Substitutions in a three-helix minibinder against a Bacteroidota spermine/spermidine N-acetyltransferase

The most distinctive residue of the site was a tryptophan on a β-strand of the target, a broad aromatic surface against which the binder's second and third helices both rested. The target was spermine/spermidine N-acetyltransferase from Bacteroidota, an enzyme that transfers an acetyl group from acetyl-CoA to polyamines. Every structure and every outcome reported here was computed by a structure prediction model; no binding was measured.

Target sequence: MIRIEEARFDQVPAMRQVAIASYTDTFADSNTPENLQAFFESTYNQPQLEREFYEAGSKLFLALDESDVVGFVRLRLSNEVASYLGNNTIELQRLYVLTSAQGKSIGKRLMEKALDYAITQQVEWIWLGVWEKNYKAQQFYARYGFERFSEHTFWMGDDPQVDWLLRKKL

Starting binder sequence: MTRAERIYKIRKEAKEKYGEEEYEKIEEELLKKLDEKSGENYFTDPGDNYMILLYLANKLEKRLQ

Modelled complex:
């Protein structure tokens, strides 16, 4: 029933709608429609997603339930963590699953596809960032063998927010 | 005032009102509710962090009133 496929460029709008729906389902009761719209235009605007689709070293996989896009995962080759892990790494940048598609193991299927793809790229490490208080995401990635290896601090005034950097050897 | 500045002010006010220990309990409670709503979506992109912090700020603002 669920298929995992490499995305075509003409599916970028459908992928964008997955992101929008996921944010709306999660955040609409705590935000005005205007705030959500501004976020979508600044972070998930279609021209940016189209540029990302064609970035060298980028790969986008979709989860399809029949004809409906219900999730996606994006990976990219990256030197961002080269000081920690060397140059032979791939980043798991985004993994989104519609909340309405629960109970179908879509996140697991997308994670498995991402790991399989990373192996075909012959990289030593797959890595990602996760906010220190995002406990659900931390638990999910721990089940797949990701481990904390470093962190990055973002300062809001004198209020530090910490992203953990997680890695998995391939 | 930017959204980041608003988030900072609200978090600071909440920490001052409740103290660090009680603030952490409130934050964990709010994050648990968010986790229940997000289902199998884990929100790990850097932009997602900002939306989670904004969610917390909006909920804290109501609690401070």
């Amino acid at each position: 029933m669920i298929r995992i496929e490499e995305a075509r460029f003409d599916q970028v709008p459908a992928m964008r709608q997955v992101a929008i729906a996921s944010y709306t389902d999660t955040f609409a009761d705590s935000n005005t429609p205007e705030n959500l719209q501004a976020f979508f235009e600044s972070t998930y605007n279609q021209p940016q997603l189209e540029r990302e689709f064609y970035e060298a070293g980028s790969k986008l996989f979709l989860a399809l339930d029949e004809s409906d896009v219900v999730g996606f995962v994006r990976l990219r080759l990256s030197n961002e963590v080269a000081s920690y892990l060397g140059n032979n790494t791939i980043e798991l940048q985004r993994l989104y699953v519609l909340t309405s598609a629960q109970g179908k193991s879509i996140g697991k299927r997308l994670m498995e596809k991402a790991l399989d793809y990373a192996i075909t790229q012959q990289v030593e490490w797959i890595w990602l960032g996760v906010w220190e208080k995002n406990y659900k995401a931390q638990q999910f990635y721990a089940r797949y063998g990701f481990e904390r290896f470093s962190e990055h601090t973002f300062w809001m005034g004198d209020d530090p927010q910490v992203d953990w950097l997680l890695r998995k050897k391939l | 005032m930017t959204r980041a500045e608003r988030i900072y002010k609200i978090r600071k006010e909440a920490k001052e009102k409740y103290g660090e220990e009680e603030y952490e309990k409130i934050e964990e409670e709010l994050l648990k509710k968010l986790d229940e709503k997000s289902g199998e979506n884990y929100f790990t992109d850097p932009g997602d962090n900002y939306m989670i912090l904004l969610y917390l700020a909006n909920k804290l603002e109501k609690r401070l009133q």

The tryptophan was Trp131. In the starting model, the binder's Leu31, Ile52, Leu53 and Leu56 packed on it. Nearby, the binder's Phe43 and Met51 sat against the target's Tyr23 and Phe27. Charged residues framed this greasy center: the target's Lys133 and Lys136 on one side, Asp159 and Asp163 on another. The binder's first helix lay near Met156 and Asp159, and the loop between its second and third helices ran past Arg94, Val97 and Gly103. Each mutant below was compared with the parent, the best design up to that point.

1. The first substitution was Y42I, in the loop between helices 2 and 3. Tyr42 packed on the target's Lys136, Ala137 and Phe140, and its backbone hydrogen-bonded to Asn134. The Y42I mutant was predicted to bind the target worse, so the starting design remained the parent. Ile42 still packed on Ala137 and Phe140, and added Tyr141, but lost Lys136 and the backbone bond. The smaller, non-aromatic side chain probably covered this patch less well.

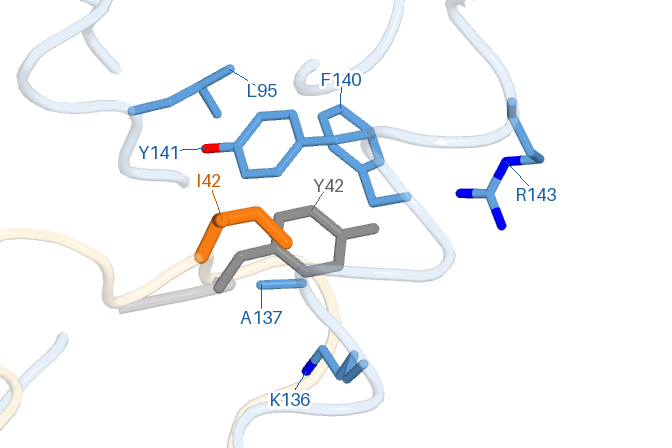
Close-up of Y42I near the target's Lys136, Ala137, Phe140 and Tyr141, with the old side chain in gray, the new one in orange and the target's residues in blue. Dashes in these pictures mark polar contacts in a single prediction; the description keeps to bonds found in a majority of the models.

2. N49K changed a residue on helix 3 whose side chain hydrogen-bonded to the target's Asp163. With N49K in the binder, predicted affinity for the target rose, and the mutant became the parent. Lys49 formed a salt bridge with Asp163 and packed on Trp131, while the neighboring Tyr50 gained contact with Phe154. Pairing opposite charges was a likely contributor.

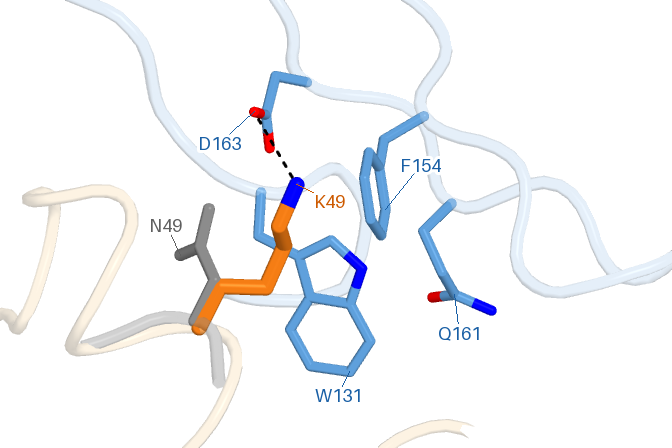
Close-up of N49K near the target's Trp131, Phe154 and Asp163.

3. G47P fell at the start of helix 3, where Gly47 made only marginal contact with the target's Tyr23 and Phe39. With G47P in place, the parent was predicted to be outperformed as a binder of the target, and the substitution was carried forward. Pro47 packed on Phe39 and Thr43. The added nonpolar surface, absent from glycine, may account for the gain.

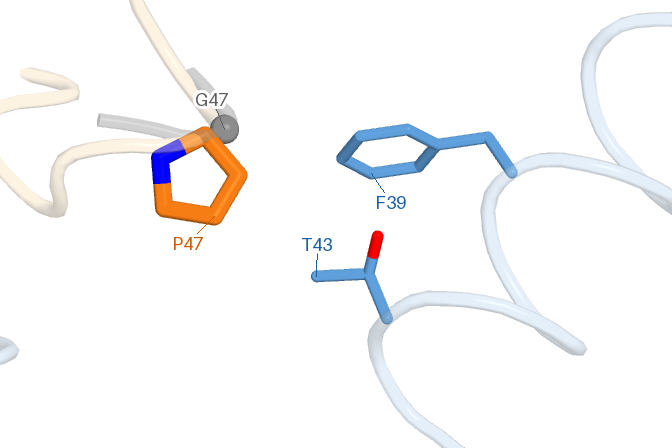
Close-up of G47P near the target's Phe39 and Thr43.

4. E27F replaced a helix 2 glutamate that formed a salt bridge with the target's Lys133. With E27F present, the binder's predicted hold on the target was about unchanged, and the parent was kept. Phe27 packed on Trp131 instead, and the adjacent Glu28 took up a salt bridge with Lys133. The new aromatic contact and the relocated charge pair may have offset what was lost.

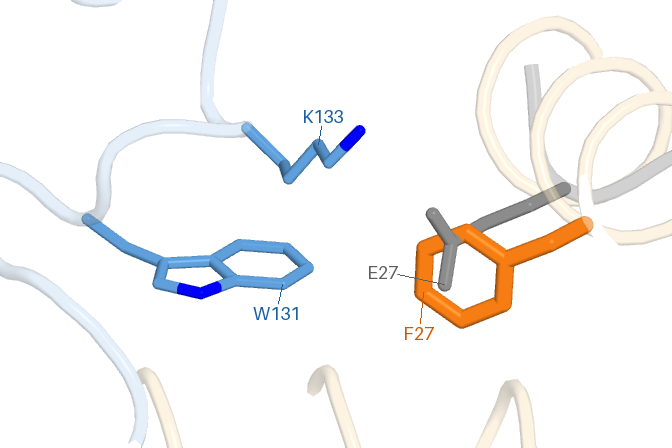
Close-up of E27F near the target's Trp131 and Lys133.

5. D48E lengthened an acidic side chain on helix 3. Asp48 hydrogen-bonded to the target's Tyr23 and Tyr96 and packed on Tyr23. The D48E mutant was predicted to bind the target worse, and the parent stood. Glu48 kept both hydrogen bonds, added one to Tyr44 and packed on Tyr96, so its own contacts did not explain the loss. The extra length may have suited the space poorly; elsewhere, Thr44 no longer packed on Leu128.

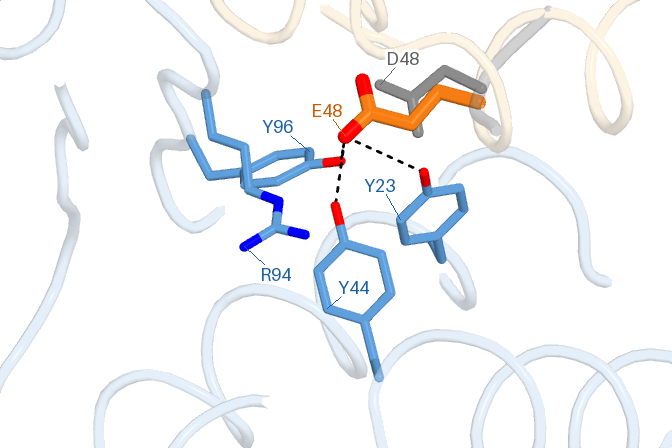
Close-up of D48E near the target's Tyr23, Tyr44 and Tyr96.

6. G39R put a long, positively charged side chain in the loop after helix 2, where the backbone of Gly39 hydrogen-bonded to the target's Lys136. With G39R in the binder, predicted affinity for the target fell sharply, and the parent was retained. The backbone of Arg39 bonded to Gln102 instead, and Ser38 lost its side-chain bond to Lys136. A bulky side chain probably could not be accommodated here without shifting the loop.

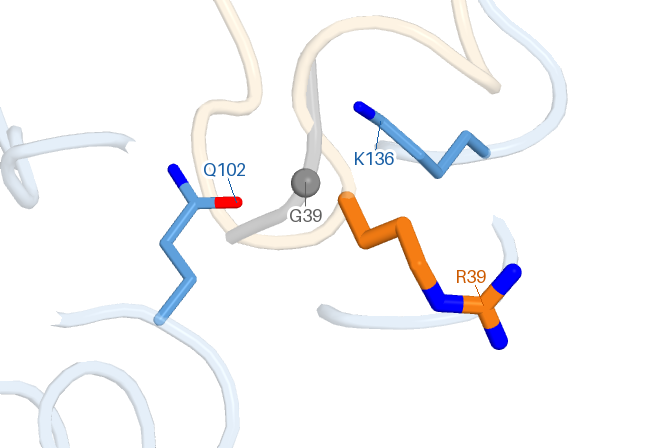
Close-up of G39R near the target's Gln102 and Lys136.

7. S38Q + T44I changed two residues together. Ser38, at the end of helix 2, hydrogen-bonded to the target's Lys136; Thr44, in the loop, packed on Leu128 and Val130. The parent was predicted to remain the better binder of the target, and neither substitution was kept. Gln38 bonded to Gln102 through its backbone, without the bond to Lys136. Ile44 packed more widely, on Leu92, Gln93, Leu128, Val130 and Tyr141. That added nonpolar contact did not rescue the pair, but the two effects could not be separated.

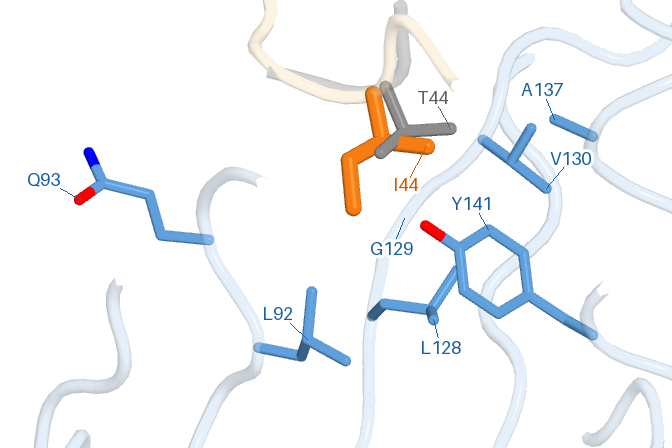
Close-up of T44I near the target's Leu92, Gln93, Leu128, Val130 and Tyr141.

8. E40M + M51F was another pair. Glu40, in the loop, packed on the target's Val97 and Gln102, and its side chain hydrogen-bonded to the backbone of Gly103 and Gly107. Met51, on helix 3, packed on Tyr23, Phe27 and Phe39. With both substitutions present, the binder's hold on the target was predicted to loosen greatly, and the parent was kept. Met40 made only slight contact with Gln102 and Lys136, whereas Phe51 kept its predecessor's contacts and added Leu36. Loss of the polar, charged group at position 40 was a plausible cause, though the pairing left this unproven.

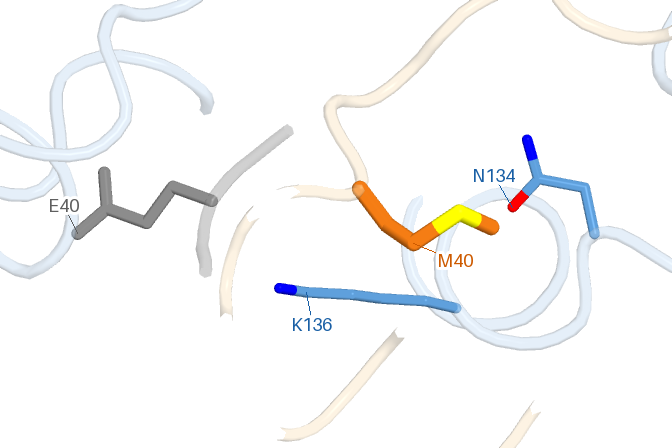
Close-up of E40M near the target's Asn134 and Lys136, with the old binder laid onto the new pose.

9. L53S shortened a helix 3 leucine that packed on the target's Trp131, Met156 and Gln161. The L53S mutant was predicted to bind the target worse, and the parent stayed in place. Ser53 had no steady contact with the target. A small polar side chain probably left part of the greasy surface around Trp131 uncovered.

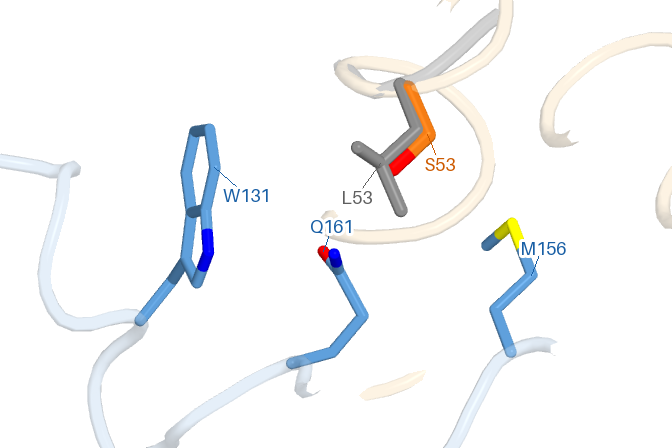
Close-up of L53S near the target's Trp131, Met156 and Gln161.

10. K49N reversed the earlier change on helix 3, removing a lysine that packed on the target's Trp131 and paired with Asp163. With K49N in the binder, predicted affinity for the target held at about the same level, and the parent, with Lys49, was retained. Asn49 hydrogen-bonded to Asp163 and packed on Phe154. With Pro47 now present, the lysine's advantage was no longer evident, which suggested that a polar partner for Asp163 could serve nearly as well as a charged one.

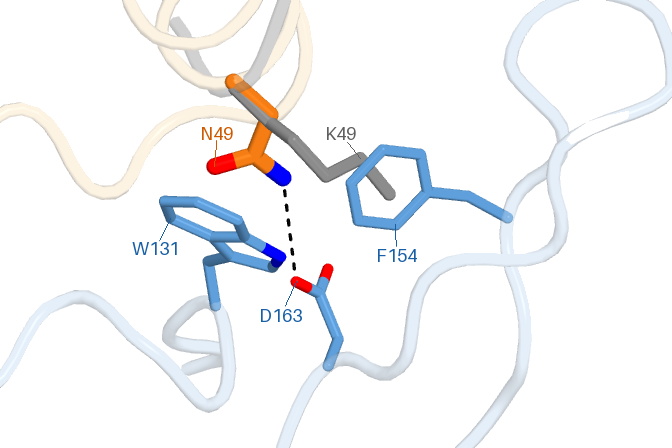
Close-up of K49N near the target's Trp131, Phe154 and Asp163.

11. L53N returned to the leucine that packed on Trp131, Met156 and Gln161 of the target. The parent was predicted to remain the better binder of the target, and L53N was dropped. Asn53 made only weak contact with Trp131 and Gln161, and none of note with Met156. As with serine, a polar side chain probably suited this nonpolar surface poorly.

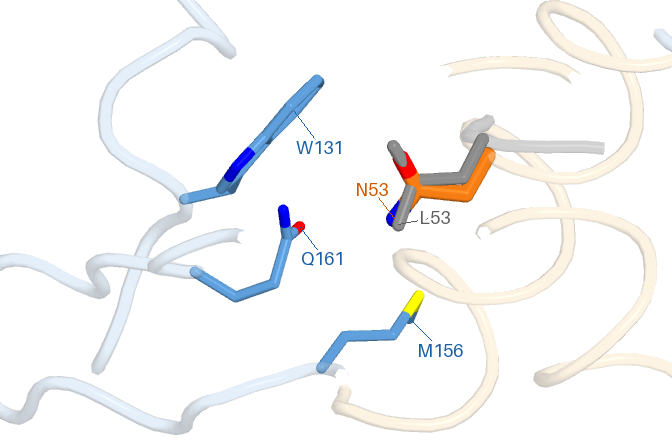
Close-up of L53N near the target's Trp131, Met156 and Gln161.

12. S38D gave the end of helix 2 a negative charge in place of the serine that hydrogen-bonded to the target's Lys136. With S38D present, the binder's hold on the target was predicted to loosen greatly, and the parent was kept. Asp38 formed a salt bridge with Lys136 and a hydrogen bond to Thr26, so its own contacts did not explain the result. Nearby, however, Asp35 and Tyr42 lost their backbone bonds to Lys136 and Asn134, and Asn41 no longer packed on Tyr96.

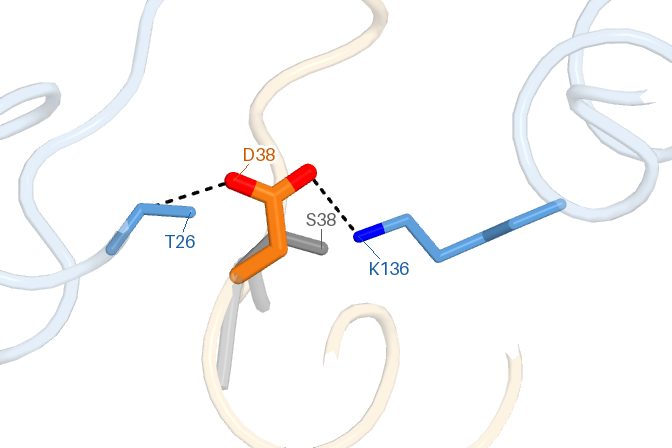
Close-up of S38D near the target's Thr26 and Lys136.

13. D48P returned to the helix 3 aspartate that hydrogen-bonded to the target's Tyr23 and Tyr96. The D48P mutant was predicted to bind the target far worse, and the parent remained. Pro48 made only faint contact with the two tyrosines. Its nonpolar side chain could not replace the lost hydrogen bonds, a likely reason for the large drop.

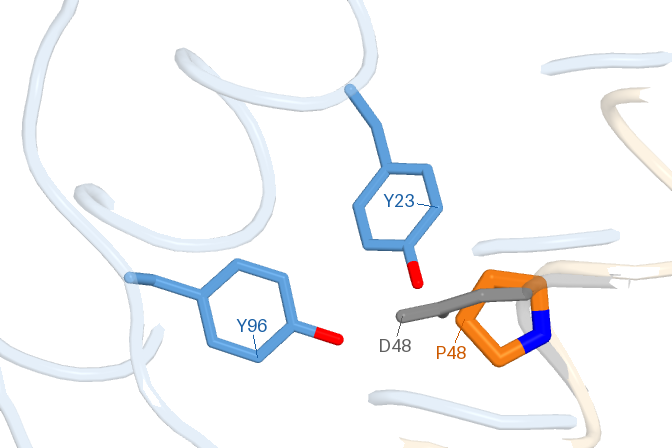
Close-up of D48P near the target's Tyr23 and Tyr96.

14. D48N kept nearly the size of that aspartate but removed its charge. With D48N in the binder, predicted affinity for the target fell, and the parent was retained. Asn48 still hydrogen-bonded to the target's Tyr23 and packed on it, but lost the bond to Tyr96. The missing charge and the missing bond may both have mattered.

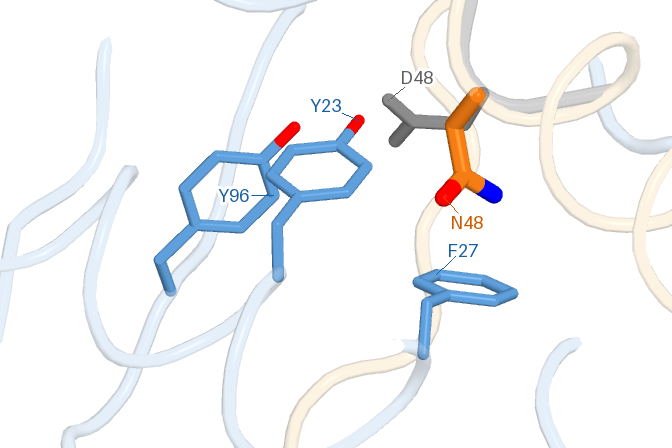
Close-up of D48N near the target's Tyr23, Phe27 and Tyr96.

15. D35F + N41V made two positions less polar. Asp35, on helix 2, packed on the target's Lys136 and hydrogen-bonded to it through its backbone. Asn41, in the loop, packed on Tyr96, and its side chain hydrogen-bonded to the backbone of Val97. The parent was predicted to remain the better binder of the target, and neither change was kept. Phe35 kept the backbone bond and added packing on Asn134; Val41 packed on Ser22 and Tyr96 but lost the bond to Val97. That loss may have contributed, although the pair did not isolate it.

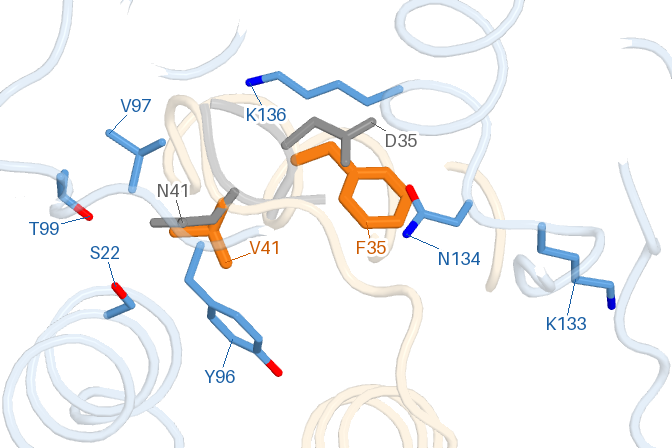
Close-up of D35F and N41V near the target's Ser22, Tyr96, Val97, Asn134 and Lys136.

16. E40Q neutralized the loop glutamate that packed on the target's Val97 and Gln102 and hydrogen-bonded to the backbone of Gly103 and Gly107. With E40Q present, the binder's hold on the target was predicted to loosen, and the parent stood. Gln40 preserved most of these contacts, losing only the bond to Gly103. Removal of the negative charge was therefore a reasonable suspect.

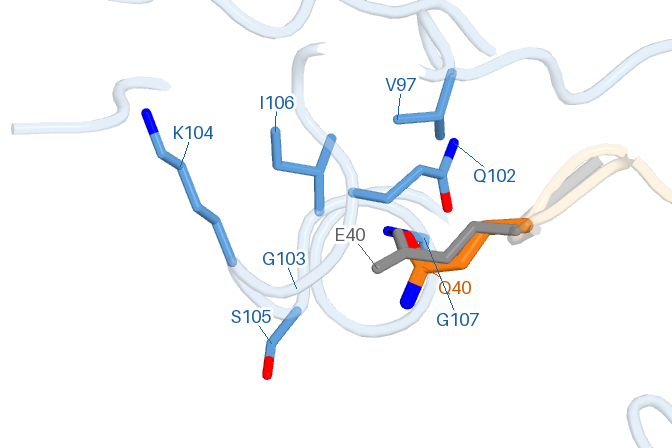
Close-up of E40Q near the target's Val97, Gln102, Gly103 and Gly107.

17. E27K reversed the charge of the helix 2 residue that formed a salt bridge with the target's Lys133. The E27K mutant was predicted to bind the target far worse, and the parent was kept. Lys27 now sat close to Lys133. Repulsion between like charges was the likely cause, even though Lys59 gained a salt bridge with Asp29 elsewhere.

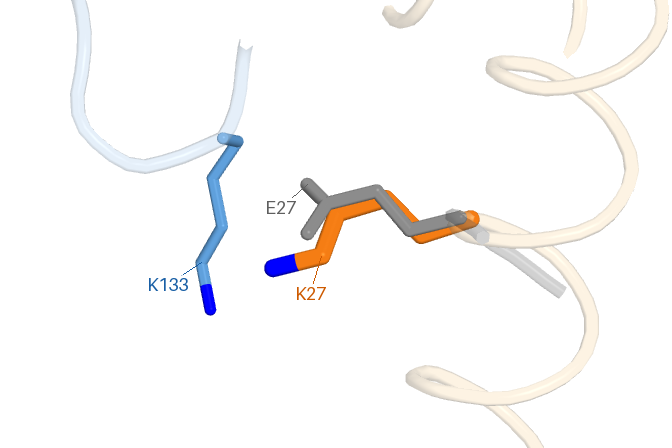
Close-up of E27K near the target's Lys133.

18. Y8G + P46K combined two distant changes. Tyr8, on helix 1, packed on the target's Met156, Asp158 and Asp159 and hydrogen-bonded to Asp158; Pro46, at the start of helix 3, had no steady contact. With both substitutions in the binder, predicted affinity for the target rose, and the double mutant became the parent. Gly8 made only slight contact with Met156 and Asp159, while Ala4 now packed on Met156. Lys46 formed a salt bridge with Glu80, despite lying close to Arg76. The new charge pair may have helped, but the share of each substitution was unknown.

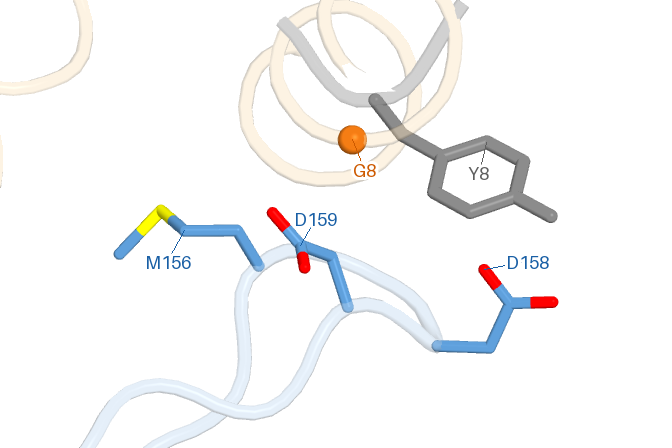
Close-up of Y8G near the target's Met156, Asp158 and Asp159.

19. E40D shortened the loop glutamate, which in the new parent still packed on the target's Val97 and Gln102 and hydrogen-bonded to the backbone of Gly103 and Gly107. The parent was predicted to be matched, not outperformed, as a binder of the target, and E40D was not adopted. Asp40 packed only on Val97. Since the charge survived while most contacts did not, the negative charge may have mattered more at this position than the individual hydrogen bonds.

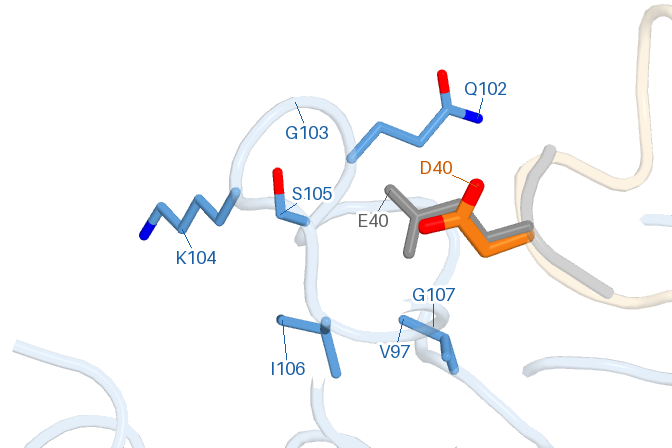
Close-up of E40D near the target's Val97, Gln102, Gly103 and Gly107.

The best design overall was the Y8G + P46K mutant, which also carried N49K and G47P. It was predicted to bind the target far better than the starting design, with a confidently modelled interface.

Final binder sequence: MTRAERIGKIRKEAKEKYGEEEYEKIEEELLKKLDEKSGENYFTDKPDKYMILLYLANKLEKRLQ

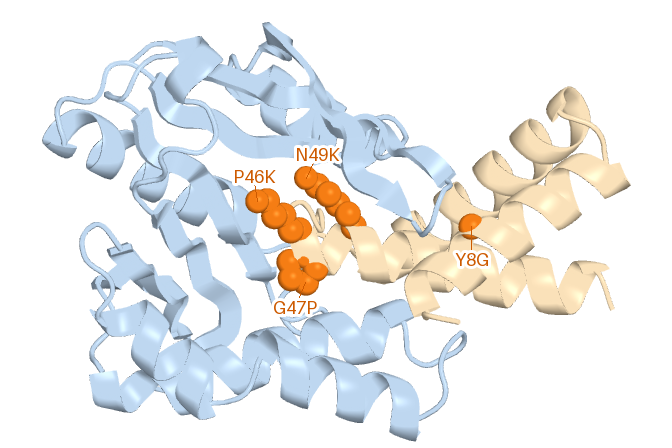
The whole final complex, with the target in pale blue, the binder in pale orange and the side chains that differ from the start as orange spheres.

Taken together, the predictions favored a binder with a nonpolar core and well-placed charges at its edges. At the core, position 53 needed a greasy side chain against the target's Trp131 and Met156; serine and asparagine both cost predicted affinity. Position 42 favored tyrosine over isoleucine beside Lys136, Ala137 and Phe140, and position 47 favored proline over glycine beside Phe39 and Thr43.

Position 48 was the most exacting of those tested: aspartate, facing Tyr23 and Tyr96, was preferred to glutamate, asparagine and proline. At position 40, an acidic residue was favored, with aspartate about equal to glutamate and glutamine worse. Position 27, facing Lys133, tolerated glutamate or phenylalanine but not lysine. Position 49 called for a polar partner for Asp163, with lysine favored at first but asparagine about equal later.

The turn after helix 2 left little freedom. The predictions disfavored arginine in place of Gly39 and aspartate in place of Ser38, even though the latter gained a salt bridge with Lys136; a new charge pair was no guarantee of improvement. The lessons from paired changes were weaker: Y8G and P46K were favorable only as a pair, and the separate effects at positions 35, 41, 44 and 51 remained unresolved. Above all, the predictions advised against positive charge near Lys133, polar side chains over Trp131, and bulk at Gly39.